A binder for the NTR domain of mouse secreted frizzled-related protein 1 faced a mixed chemical problem. The site combined leucines, which favor burial, with lysines, glutamates and exposed backbone, which need polar partners once water is displaced. The binder was an antibody Fv, and all structures and binding outcomes described here were computed, not measured.

Target sequence: CPPCDNELKSEAIIEHLCASEFALRMKIKEVKKENGDKKIVPKKKKPLKLGPIKKKELKRLVLFLKNGADCPCHQLDNLSHNFLIMGRKVKSQYLLTAIHKWDKKNKEFKNFMKRMKNHEC

Starting Fv: VH: QVQLVQSGAEVKKPGASVKVSCKASGYNFDNYNINWMRQAPGQGLEWMGWIRPLDGEKTYADKFQGRVTFTLDTSISTAYMELSRLRSDDTAVYYCARRRFLPIAGEKSEEIWGQGTLVTVSS VL: DVVMTQSPLSLPVTLGQPASISCRSSQSLVYSSYNSALHWYLQKPGQSPQLLIYLASKRASGVPDRFSGSGSGTDFTLKISRVEAEDVGVYYCMQKLETPFTFGQGTKLEIK

In silico complex, binder last:
């Protein structure tokens, strides 16, 4: 399965951020199966880096976990949280590369937030 | 193609303020931080802070906190640095530079600097 | 604030000979297993600074391979294998681990 059970470790978050073209803070409205993929429909999005996403596209943004329809992605069992979602654009689709809980109280996430201001890959 | 063009040289009296502009062209203004540095004549470089056009987030070096303000006009892809209560030791060339915020691994680093703006503070 | 100390401050070099510049930080600049947040800049006479080396050892776009960087933690070195006339200027190291980001004092490289 594609990576959707990512740990809250500051080094892992930064590694995923460096490997990804875009990153957003978001709430998730719903998660669906679509053509073998897991479709993520966001609400309340705040970008950290846009990469290939144009500002006009944000309101219609949908994301896919490629071949992930049957992946158990336990983080997505509870959608009441904000998430840090990262991905790449492939052809006309925005594909997930990482998902982390947006947890301001977690020590590792606080460390990530402090370090990302100065980050170099 | 990618350019940062700064406003012209200025002469100011102590106690005045100065506002230096930095106009970007040739790239998506929202994807890059704007850093501000200065260099007193015959001296080294000093970082003043940065501003992120994507969301307006900014950081000032402690030395300038309370005297410096970074602002943006995204409609014309321009960043501004205003320094108030000028002293003679604020005489320097002021630079803007852009660097990608949250870069991608394997991407070679790319920094573009403005041409510099001489600000002279004299009585 | 992280203090960056360069040596030498003045570096006269004969054309074609190697040059070496040292930079030391007051605290470790390691931010990941493989990377230190240390960068090198060259300011040629009358020009804006330009990035040469980032993350201690990576060459920026367009920088000739005669420039190399090494070191980690607190001690860093910039080397020029064969100095050319166009290498004249002031070299700065800069840390970007913690704000305020800080530069070394500069090393003026001259042809003697």
């Amino acid at each position: 399965c594609p990576p959707c059970d990512n740990e809250l470790k500051s080094e892992a978050i930064i590694e995923h951020l460096c490997a990804s073209e875009f990153a957003l803070r978001m709430k998730i409205k719903e998660v669906k199966k679509e053509n073998g993929d897991k479709k993520i429909v966001p609400k309340k999005k705040k970008p950290l880096k846009l990469g290939p996403i144009k500002k006009k596209e944000l309101k219609r943004l949908v994301l896919f976990l490629k071949n992930g329809a049957d992946c158990p992605c336990h983080q997505l069992d509870n959608l009441s949280h904000n998430f840090l979602i990262m991905g790449r654009k492939v052809k006309s689709q925005y594909l997930l590369t990482a998902i982390h809980k947006w947890d301001k109280k977690n020590k590792e996430f606080k460390n990530f937030m402090k370090r990302m201001k100065n980050h170099e890959c | 193609q990618v350019q940062l063009v700064q406003s012209g040289a200025e002469v100011k009296k102590p106690g005045a303020s100065v506002k230096v502009s930095c106009k970007a062209s040739g790239y998506n203004f929202d994807n890059y931080n704007i850093n501000w540095m200065r260099q007193a004549p015959g001296q080294g470089l000093e970082w003043m802070g940065w501003i992120r056009p994507l969301d307006g987030e900014k950081t000032y070096a402690d030395k300038f906190q309370g005297r410096v303000t970074f602002t943006l006009d995204t409609s014309i892809s321009t960043a501004y640095m205003e320094l108030s209560r000028l002293r003679s030791d604020d005489t320097a060339v002021y630079y803007c530079a852009r660097r990608r915020f949250l870069p991608i691994a394997g991407e070679k680093s790319e920094e573009i600097w403005g041409q510099g703006t001489l600000v002279t503070v004299s009585s | 604030d992280v203090v960056m100390t360069q040596s030498p401050l003045s570096l006269p070099v004969t054309l074609g000979q190697p040059a070496s510049i040292s930079c030391r930080s007051s605290q470790s600049l390691v931010y990941s297993s493989y990377n230190s947040a240390l960068h090198w800049y060259l300011q040629k006479p009358g020009q804006s600074p330009q990035l040469l080396i980032y993350l201690a050892s990576k060459r920026a776009s367009g920088v000739p391979d005669r420039f190399s960087g090494s070191g980690s933690g607190t001690d860093f070195t910039l080397k020029i294998s064969r100095v050319e006339a166009e290498d004249v200027g002031v070299y700065y190291c800069m840390q970007k681990l913690e704000t305020p980001f800080t530069f070394g004092q500069g090393t003026k490289l001259e042809i003697k």

Numbering is sequential along each chain and follows no antibody scheme. Binder residues carry a VH or VL label; unlabelled residues belong to the target.

Initially, the VH loops reached target Leu17, Cys18 and the Pro47 to Leu50 stretch, while both chains met the segment from Arg115 to Cys121. Each step was compared with the reference, meaning the best design up to that point.

## Step 1: VH 102, VL 32 and 55

VH Leu102Gln + VL Ser32Gln + VL Leu55Tyr altered a CDR-H3 leucine lying against Leu17, Leu48, Lys49 and Met116, a serine grazing Arg115, and a CDR-L2 leucine against Glu120. The modelled interface deteriorated greatly, and the starting design remained the reference. The variant could not be placed reliably on the target. A polar amide among nonpolar groups, or a bulky ring beside Glu120, may have been responsible.

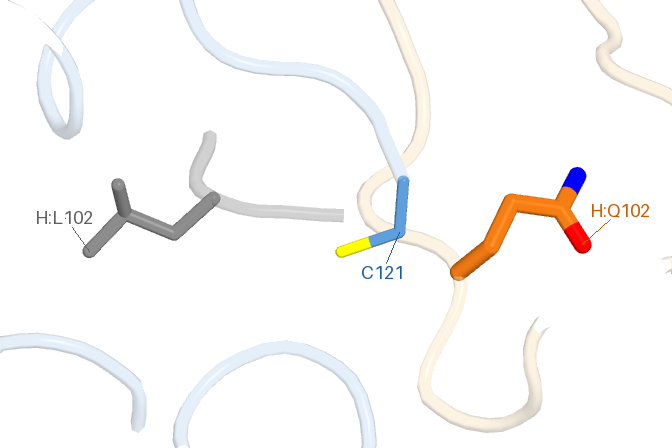
VH Leu102Gln near target Cys121, with the old binder overlaid on the new pose (old side chain gray, new orange, target blue). Only one of the repeated predictions is pictured each time, with dashes for its possible hydrogen bonds; the text counts only contacts that most of the models share.

## Step 2: VH 30 and 55, VL 31

In VH Asp30Glu + VH Asp55Ser + VL Tyr31Gln, the first aspartate had formed a salt bridge with Lys55 and the second had brushed Lys46. The CDR-L1 tyrosine had contacted Arg115, His119 and the Glu120 backbone. The modelled interface improved greatly, making this the reference.

VH Glu30 kept the bridge, while VH Ser55 made no lasting contact. VL Gln31 retained the hydrogen bond to Glu120 and rested against both it and His119. A slender amide may have fitted there better than a ring, although no substitution was isolated.

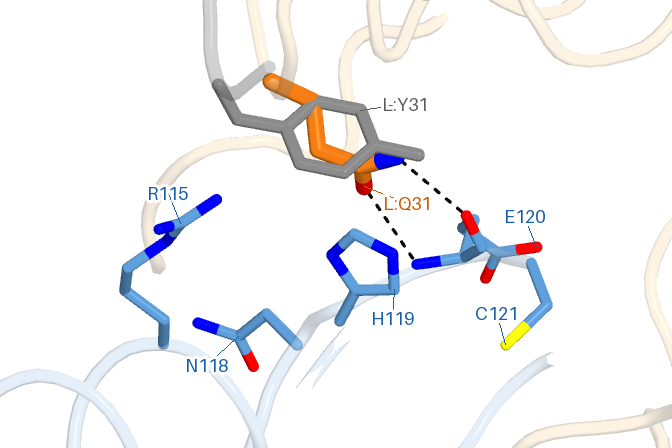
VL Tyr31Gln beside target Arg115, His119 and Glu120.

## Step 3: VH 30 and 105, VL 31

VH Glu30Asp + VH Ala105Arg + VL Gln31Tyr restored the original residues facing Lys55 and His119, and replaced an alanine bonded backbone to backbone with Cys18. A large deterioration of the modelled interface followed. VH Arg105 gained a salt bridge with Glu15, but VL Tyr31 kept only its bond to the Glu120 backbone, and VH Glu57 lost its bridge to Lys117. The looser fit around the tyrosine plausibly contributed.

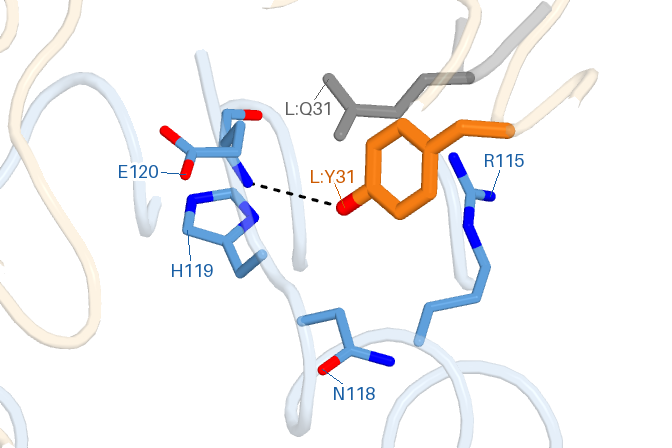
VL Gln31Tyr with target Arg115, Asn118, His119 and Glu120.

## Step 4: VH 99, VL 55 and 98

VH Arg99Gln + VL Leu55Arg + VL Glu98Asp changed an arginine paired with Glu120, the leucine against that same glutamate, and a residue with no stable partner. The modelled interface deteriorated sharply. VH Gln99 merely skimmed His119, and VL Arg55 reached Cys121. The positive charge supplied from VL apparently did not make up for the contacts lost at Glu120.

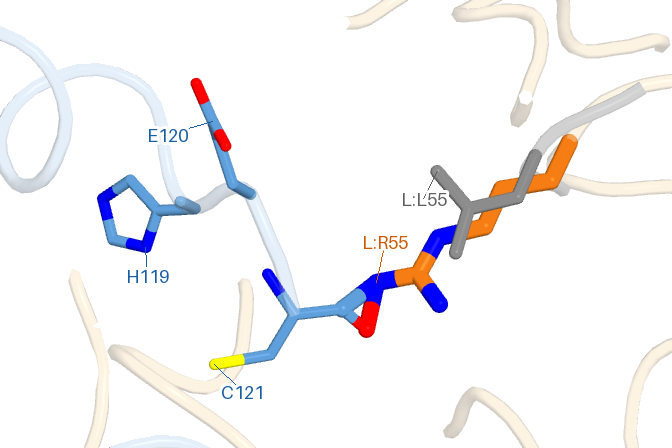
VL Leu55Arg near target His119, Glu120 and Cys121.

## Step 5: VH 57, 100 and 103

Before VH Glu57Asp + VH Arg100Leu + VH Pro103Met, these positions respectively bridged to Lys117, grazed Gly51 and leaned on Cys121. The modelled interface deteriorated. VH Met103 still met Cys121 and added a backbone hydrogen bond to Lys49, but the other new residues had no steady partners. Aspartate, one methylene shorter than glutamate, probably could not reach Lys117.

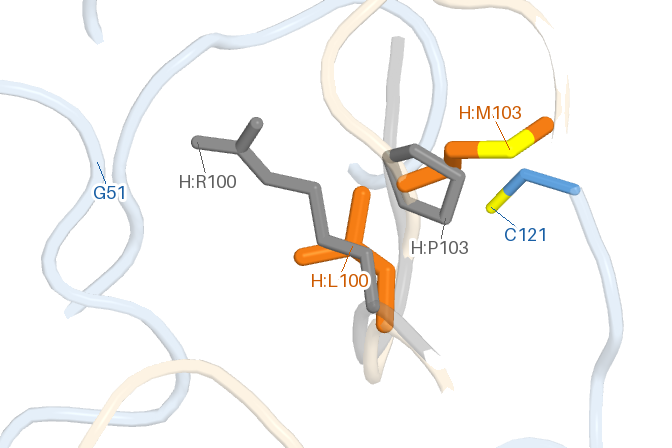
VH Pro103Met + VH Arg100Leu with target Gly51 and Cys121.

## Step 6: VH 104 and 105, VL 31

VH Ile104Leu + VH Ala105Arg + VL Gln31Glu involved the isoleucine against Ser20 and Glu21, the alanine at Cys18, and the glutamine against His119 and Glu120. The modelled interface was essentially unchanged, so the reference stayed.

VH Leu104 also reached Ala19, VH Arg105 again paired with Glu15, and VL Glu31 hydrogen-bonded to His119. Losses elsewhere may have offset these gains. Tolerance of the arginine here suggested that the reversions had mattered more in step 3.

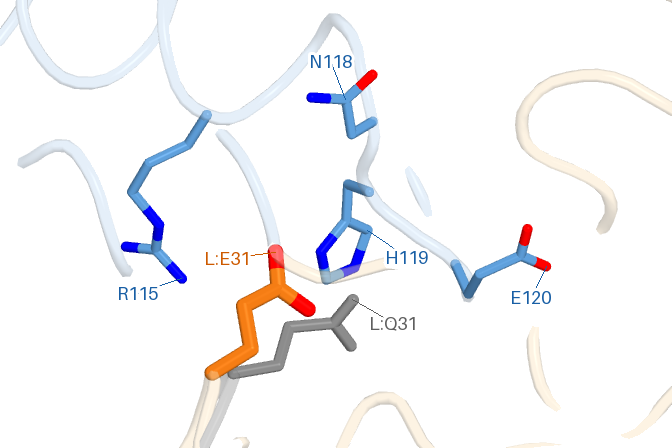
VL Gln31Glu among target Arg115, Asn118, His119 and Glu120.

## Step 7: VH 52, 103 and 104

VH Arg52Tyr + VH Pro103Arg + VH Ile104Pro replaced a CDR-H2 arginine bonded to the Lys117 backbone, the proline on Cys121, and the isoleucine on Ser20 and Glu21. The modelled interface improved, and all three substitutions were carried forward.

VH Tyr52 bonded to the Leu48 backbone, VH Arg103 formed a salt bridge with Glu120, and VH Pro104 lay against Glu21. The new polar contacts or the relocated proline, which restricts loop shape, could have helped.

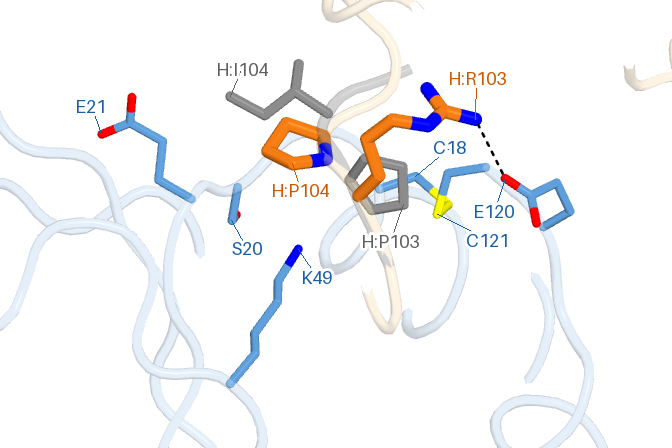
VH Ile104Pro + VH Pro103Arg with target Ser20, Glu21, Glu120 and Cys121.

## Step 8: VH 33, 109 and 111

Of the residues replaced in VH Asn33Lys + VH Ser109Ile + VH Glu111Ile, only the serine had made even a light contact, with Glu120. A slight improvement in the modelled interface made this the reference. VH Lys33 bonded to the Lys117 backbone, while the isoleucines added no contacts. VL Lys96 and VL Leu97 gained hydrogen bonds to Asn118, so the benefit may have been partly indirect.

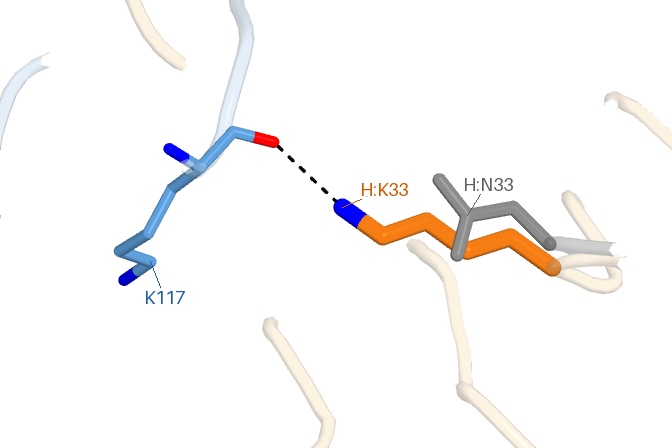
VH Asn33Lys beside target Lys117.

## Step 9: VH 33, 57 and 103

VH Lys33Asn + VH Glu57Asp + VH Arg103Pro removed the lysine bonded to Lys117, a glutamate by now only grazing it, and the arginine paired with Glu120. The modelled interface held about level, and the reference was retained.

The hydrogen bond and salt bridge disappeared, but VH Leu102 settled against His119 and Cys121, perhaps compensating. Neither basic side chain therefore seemed essential to the earlier gains.

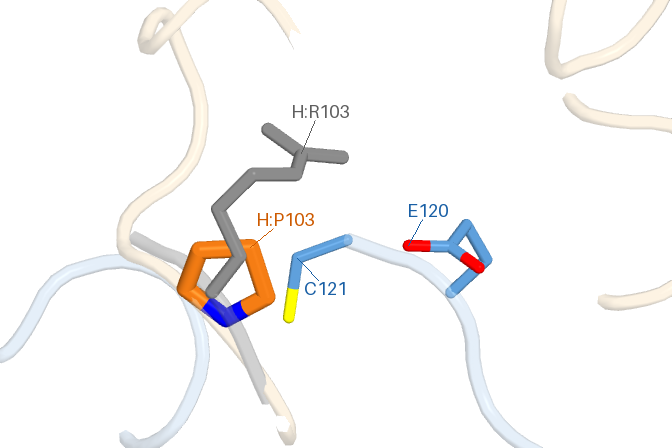
VH Arg103Pro near target Glu120 and Cys121.

## Step 10: VH 57, VL 96 and 101

VH Glu57Gln + VL Lys96Tyr + VL Phe101Ser changed the glutamate near Lys117, a CDR-L3 lysine linked to Glu120 and the Asn118 backbone, and a ring against Asn118. The modelled interface deteriorated slightly. VL Tyr96 touched Glu120 without pairing its charge, and VL Ser101 lost touch with the target. A new hydrogen bond from VL Thr99 to Asn118 may have softened the cost.

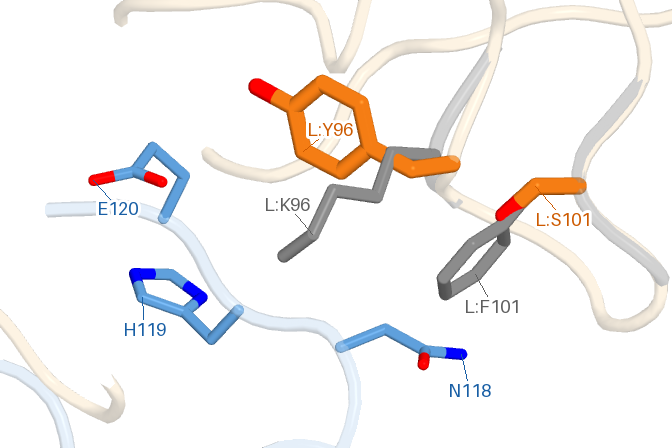
VL Lys96Tyr + VL Phe101Ser with target Asn118, His119 and Glu120.

## Step 11: VL 39, 96 and 101

VL His39Asn + VL Lys96His + VL Phe101Leu exchanged a histidine brushing Glu120 along with the same CDR-L3 partners of Glu120 and Asn118. Here the modelled interface deteriorated greatly. Of the new residues, only VL His96 held a contact, with Glu120. VH Arg103 and VL Leu55 both lost their grip on that glutamate, suggesting a wider disturbance around it.

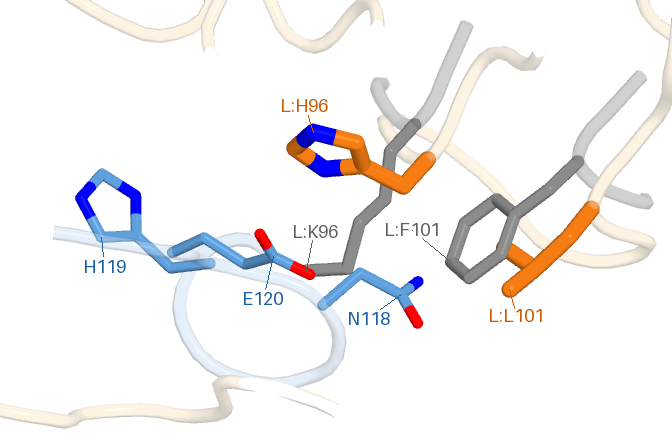
VL Lys96His + VL Phe101Leu facing target Asn118, His119 and Glu120.

## Step 12: VH 57 and 110, VL 96

VH Glu57Asp + VH Glu110Thr + VL Lys96Ser affected the glutamate near Lys117, another without a target partner, and the lysine serving Asn118 and Glu120. There was no appreciable change in the modelled interface, and the reference stood.

VL Ser96 only brushed Asn118, while hydrogen bonds appeared from VH Trp50 to Asn118 and from VL Ser33 to Glu11. The lysine's salt bridge thus appeared replaceable in this setting.

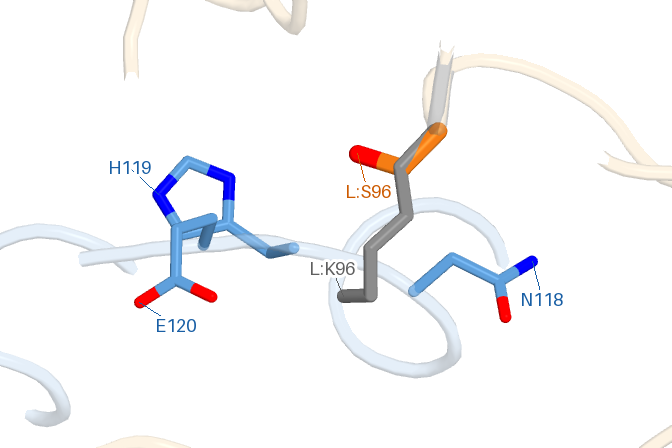
VL Lys96Ser alongside target Asn118, His119 and Glu120.

## Step 13: VH 33, 54 and 105

VH Lys33Asp + VH Leu54Phe + VH Ala105Tyr replaced the lysine bonded to Lys117, a leucine against Pro47, Lys49 and Leu50, and the alanine at Cys18. The modelled interface deteriorated.

VH Tyr105 spread across Glu15, Cys18, Ala19 and Cys121. However, VH Asp33 found no partner, VH Phe54 missed Lys49, and VL Lys96 lost its salt bridge. These losses seemingly outweighed the tyrosine's broader contact.

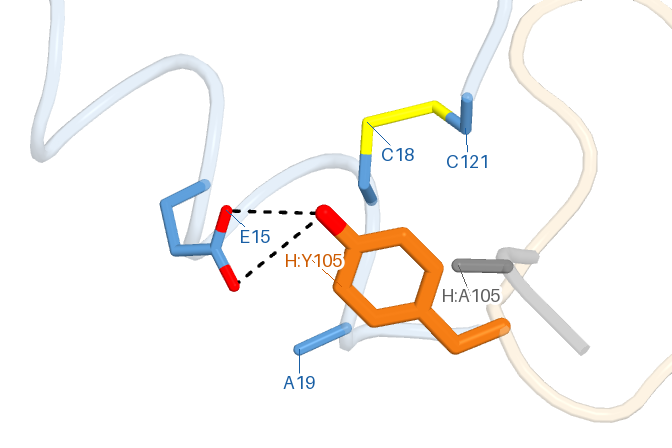
VH Ala105Tyr with target Glu15, Cys18, Ala19 and Cys121.

## Step 14: VH 54, VL 31 and 55

VH Leu54Tyr + VL Gln31Asn + VL Leu55Lys altered that same CDR-H2 leucine, the glutamine on His119, and the leucine on Glu120. The deterioration of the modelled interface was large. VL Asn31 preserved its contacts and VL Lys55 added a bond to the Cys121 backbone, but VH Tyr54 retained only Pro47, and VH Tyr52 released Leu48. Poorer seating of CDR-H2, or another charge beside Glu120, may have been costly.

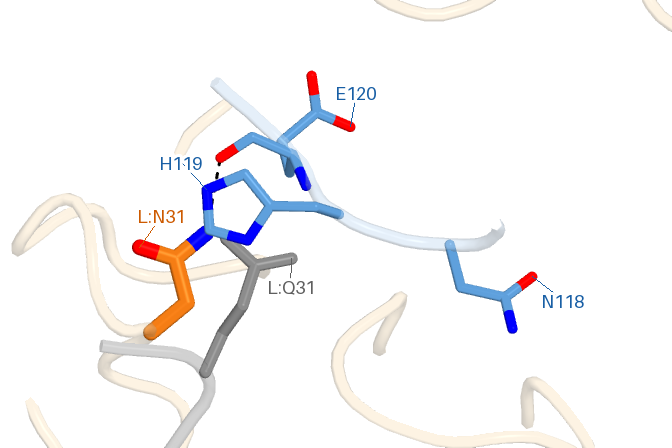
VL Gln31Asn near target Asn118, His119 and Glu120.

## Step 15: VH 104, VL 55 and 96

VH Pro104Asp + VL Leu55Arg + VL Lys96Phe replaced a proline skimming Cys18, Ser20, Glu21 and Lys49, together with the leucine and lysine at Glu120. The modelled interface deteriorated severely.

The binder shifted: VH Asp104 had no stable contact, VL Arg55 bonded to the Glu120 and Cys121 backbones, and VL Phe96 lay against Glu120. VH Arg99 lost its salt bridge, so the new bonds probably came at the expense of a better arrangement.

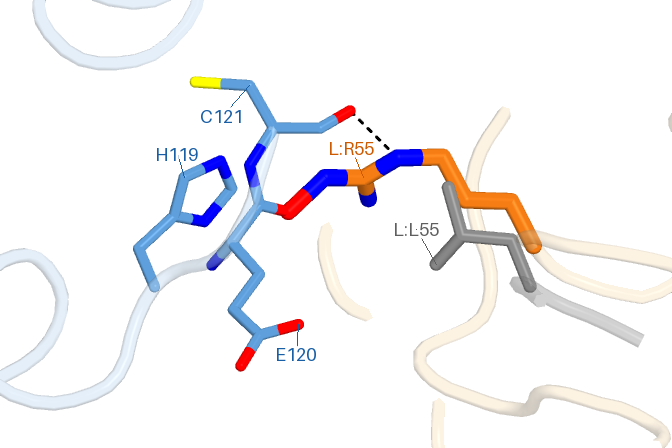
VL Leu55Arg beside target His119, Glu120 and Cys121.

## The design and its lessons

The best design came from step 8, with predicted binding far better than at the start. It carried VH Asp30Glu + VH Asn33Lys + VH Arg52Tyr + VH Asp55Ser + VH Pro103Arg + VH Ile104Pro + VH Ser109Ile + VH Glu111Ile + VL Tyr31Gln.

Final Fv: VH: QVQLVQSGAEVKKPGASVKVSCKASGYNFENYKINWMRQAPGQGLEWMGWIYPLSGEKTYADKFQGRVTFTLDTSISTAYMELSRLRSDDTAVYYCARRRFLRPAGEKIEIIWGQGTLVTVSS VL: DVVMTQSPLSLPVTLGQPASISCRSSQSLVQSSYNSALHWYLQKPGQSPQLLIYLASKRASGVPDRFSGSGSGTDFTLKISRVEAEDVGVYYCMQKLETPFTFGQGTKLEIK

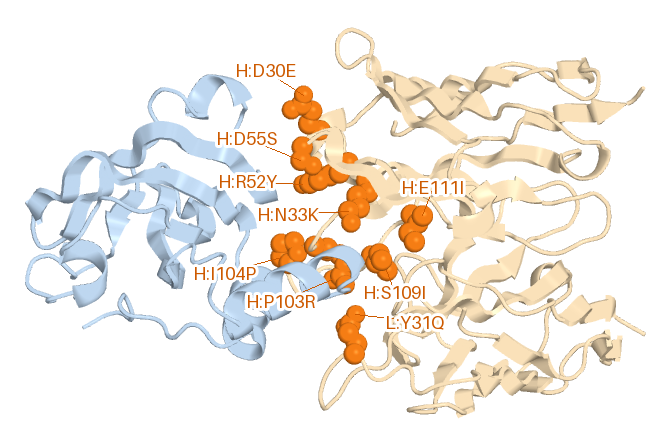
The final complex, with target pale blue, binder pale orange, and side chains differing from the start as orange spheres.

Because substitutions came in groups, the preferences at single positions remained inferences. The predictions favored leucines at VH 54 and VH 102 against the stretch around Lys49, an acid at VH 30 for Lys55, and backbone pairing between VH 105 and Cys18. Around Asn118 to Glu120, they favored VH Arg99, VL Leu55, VL Phe101 and a slender polar residue such as glutamine at VL 31. The positive charges at VH 33, VH 103 and VL 96 made contacts but appeared negotiable.

The predictions disfavored combinations with aromatic rings at VH 54, VL 31 or VL 96, or glutamine at VH 99 or VH 102. Most consistently, every replacement of VL Leu55, whether aromatic or basic, accompanied a large fall in predicted binding, even when it added hydrogen bonds.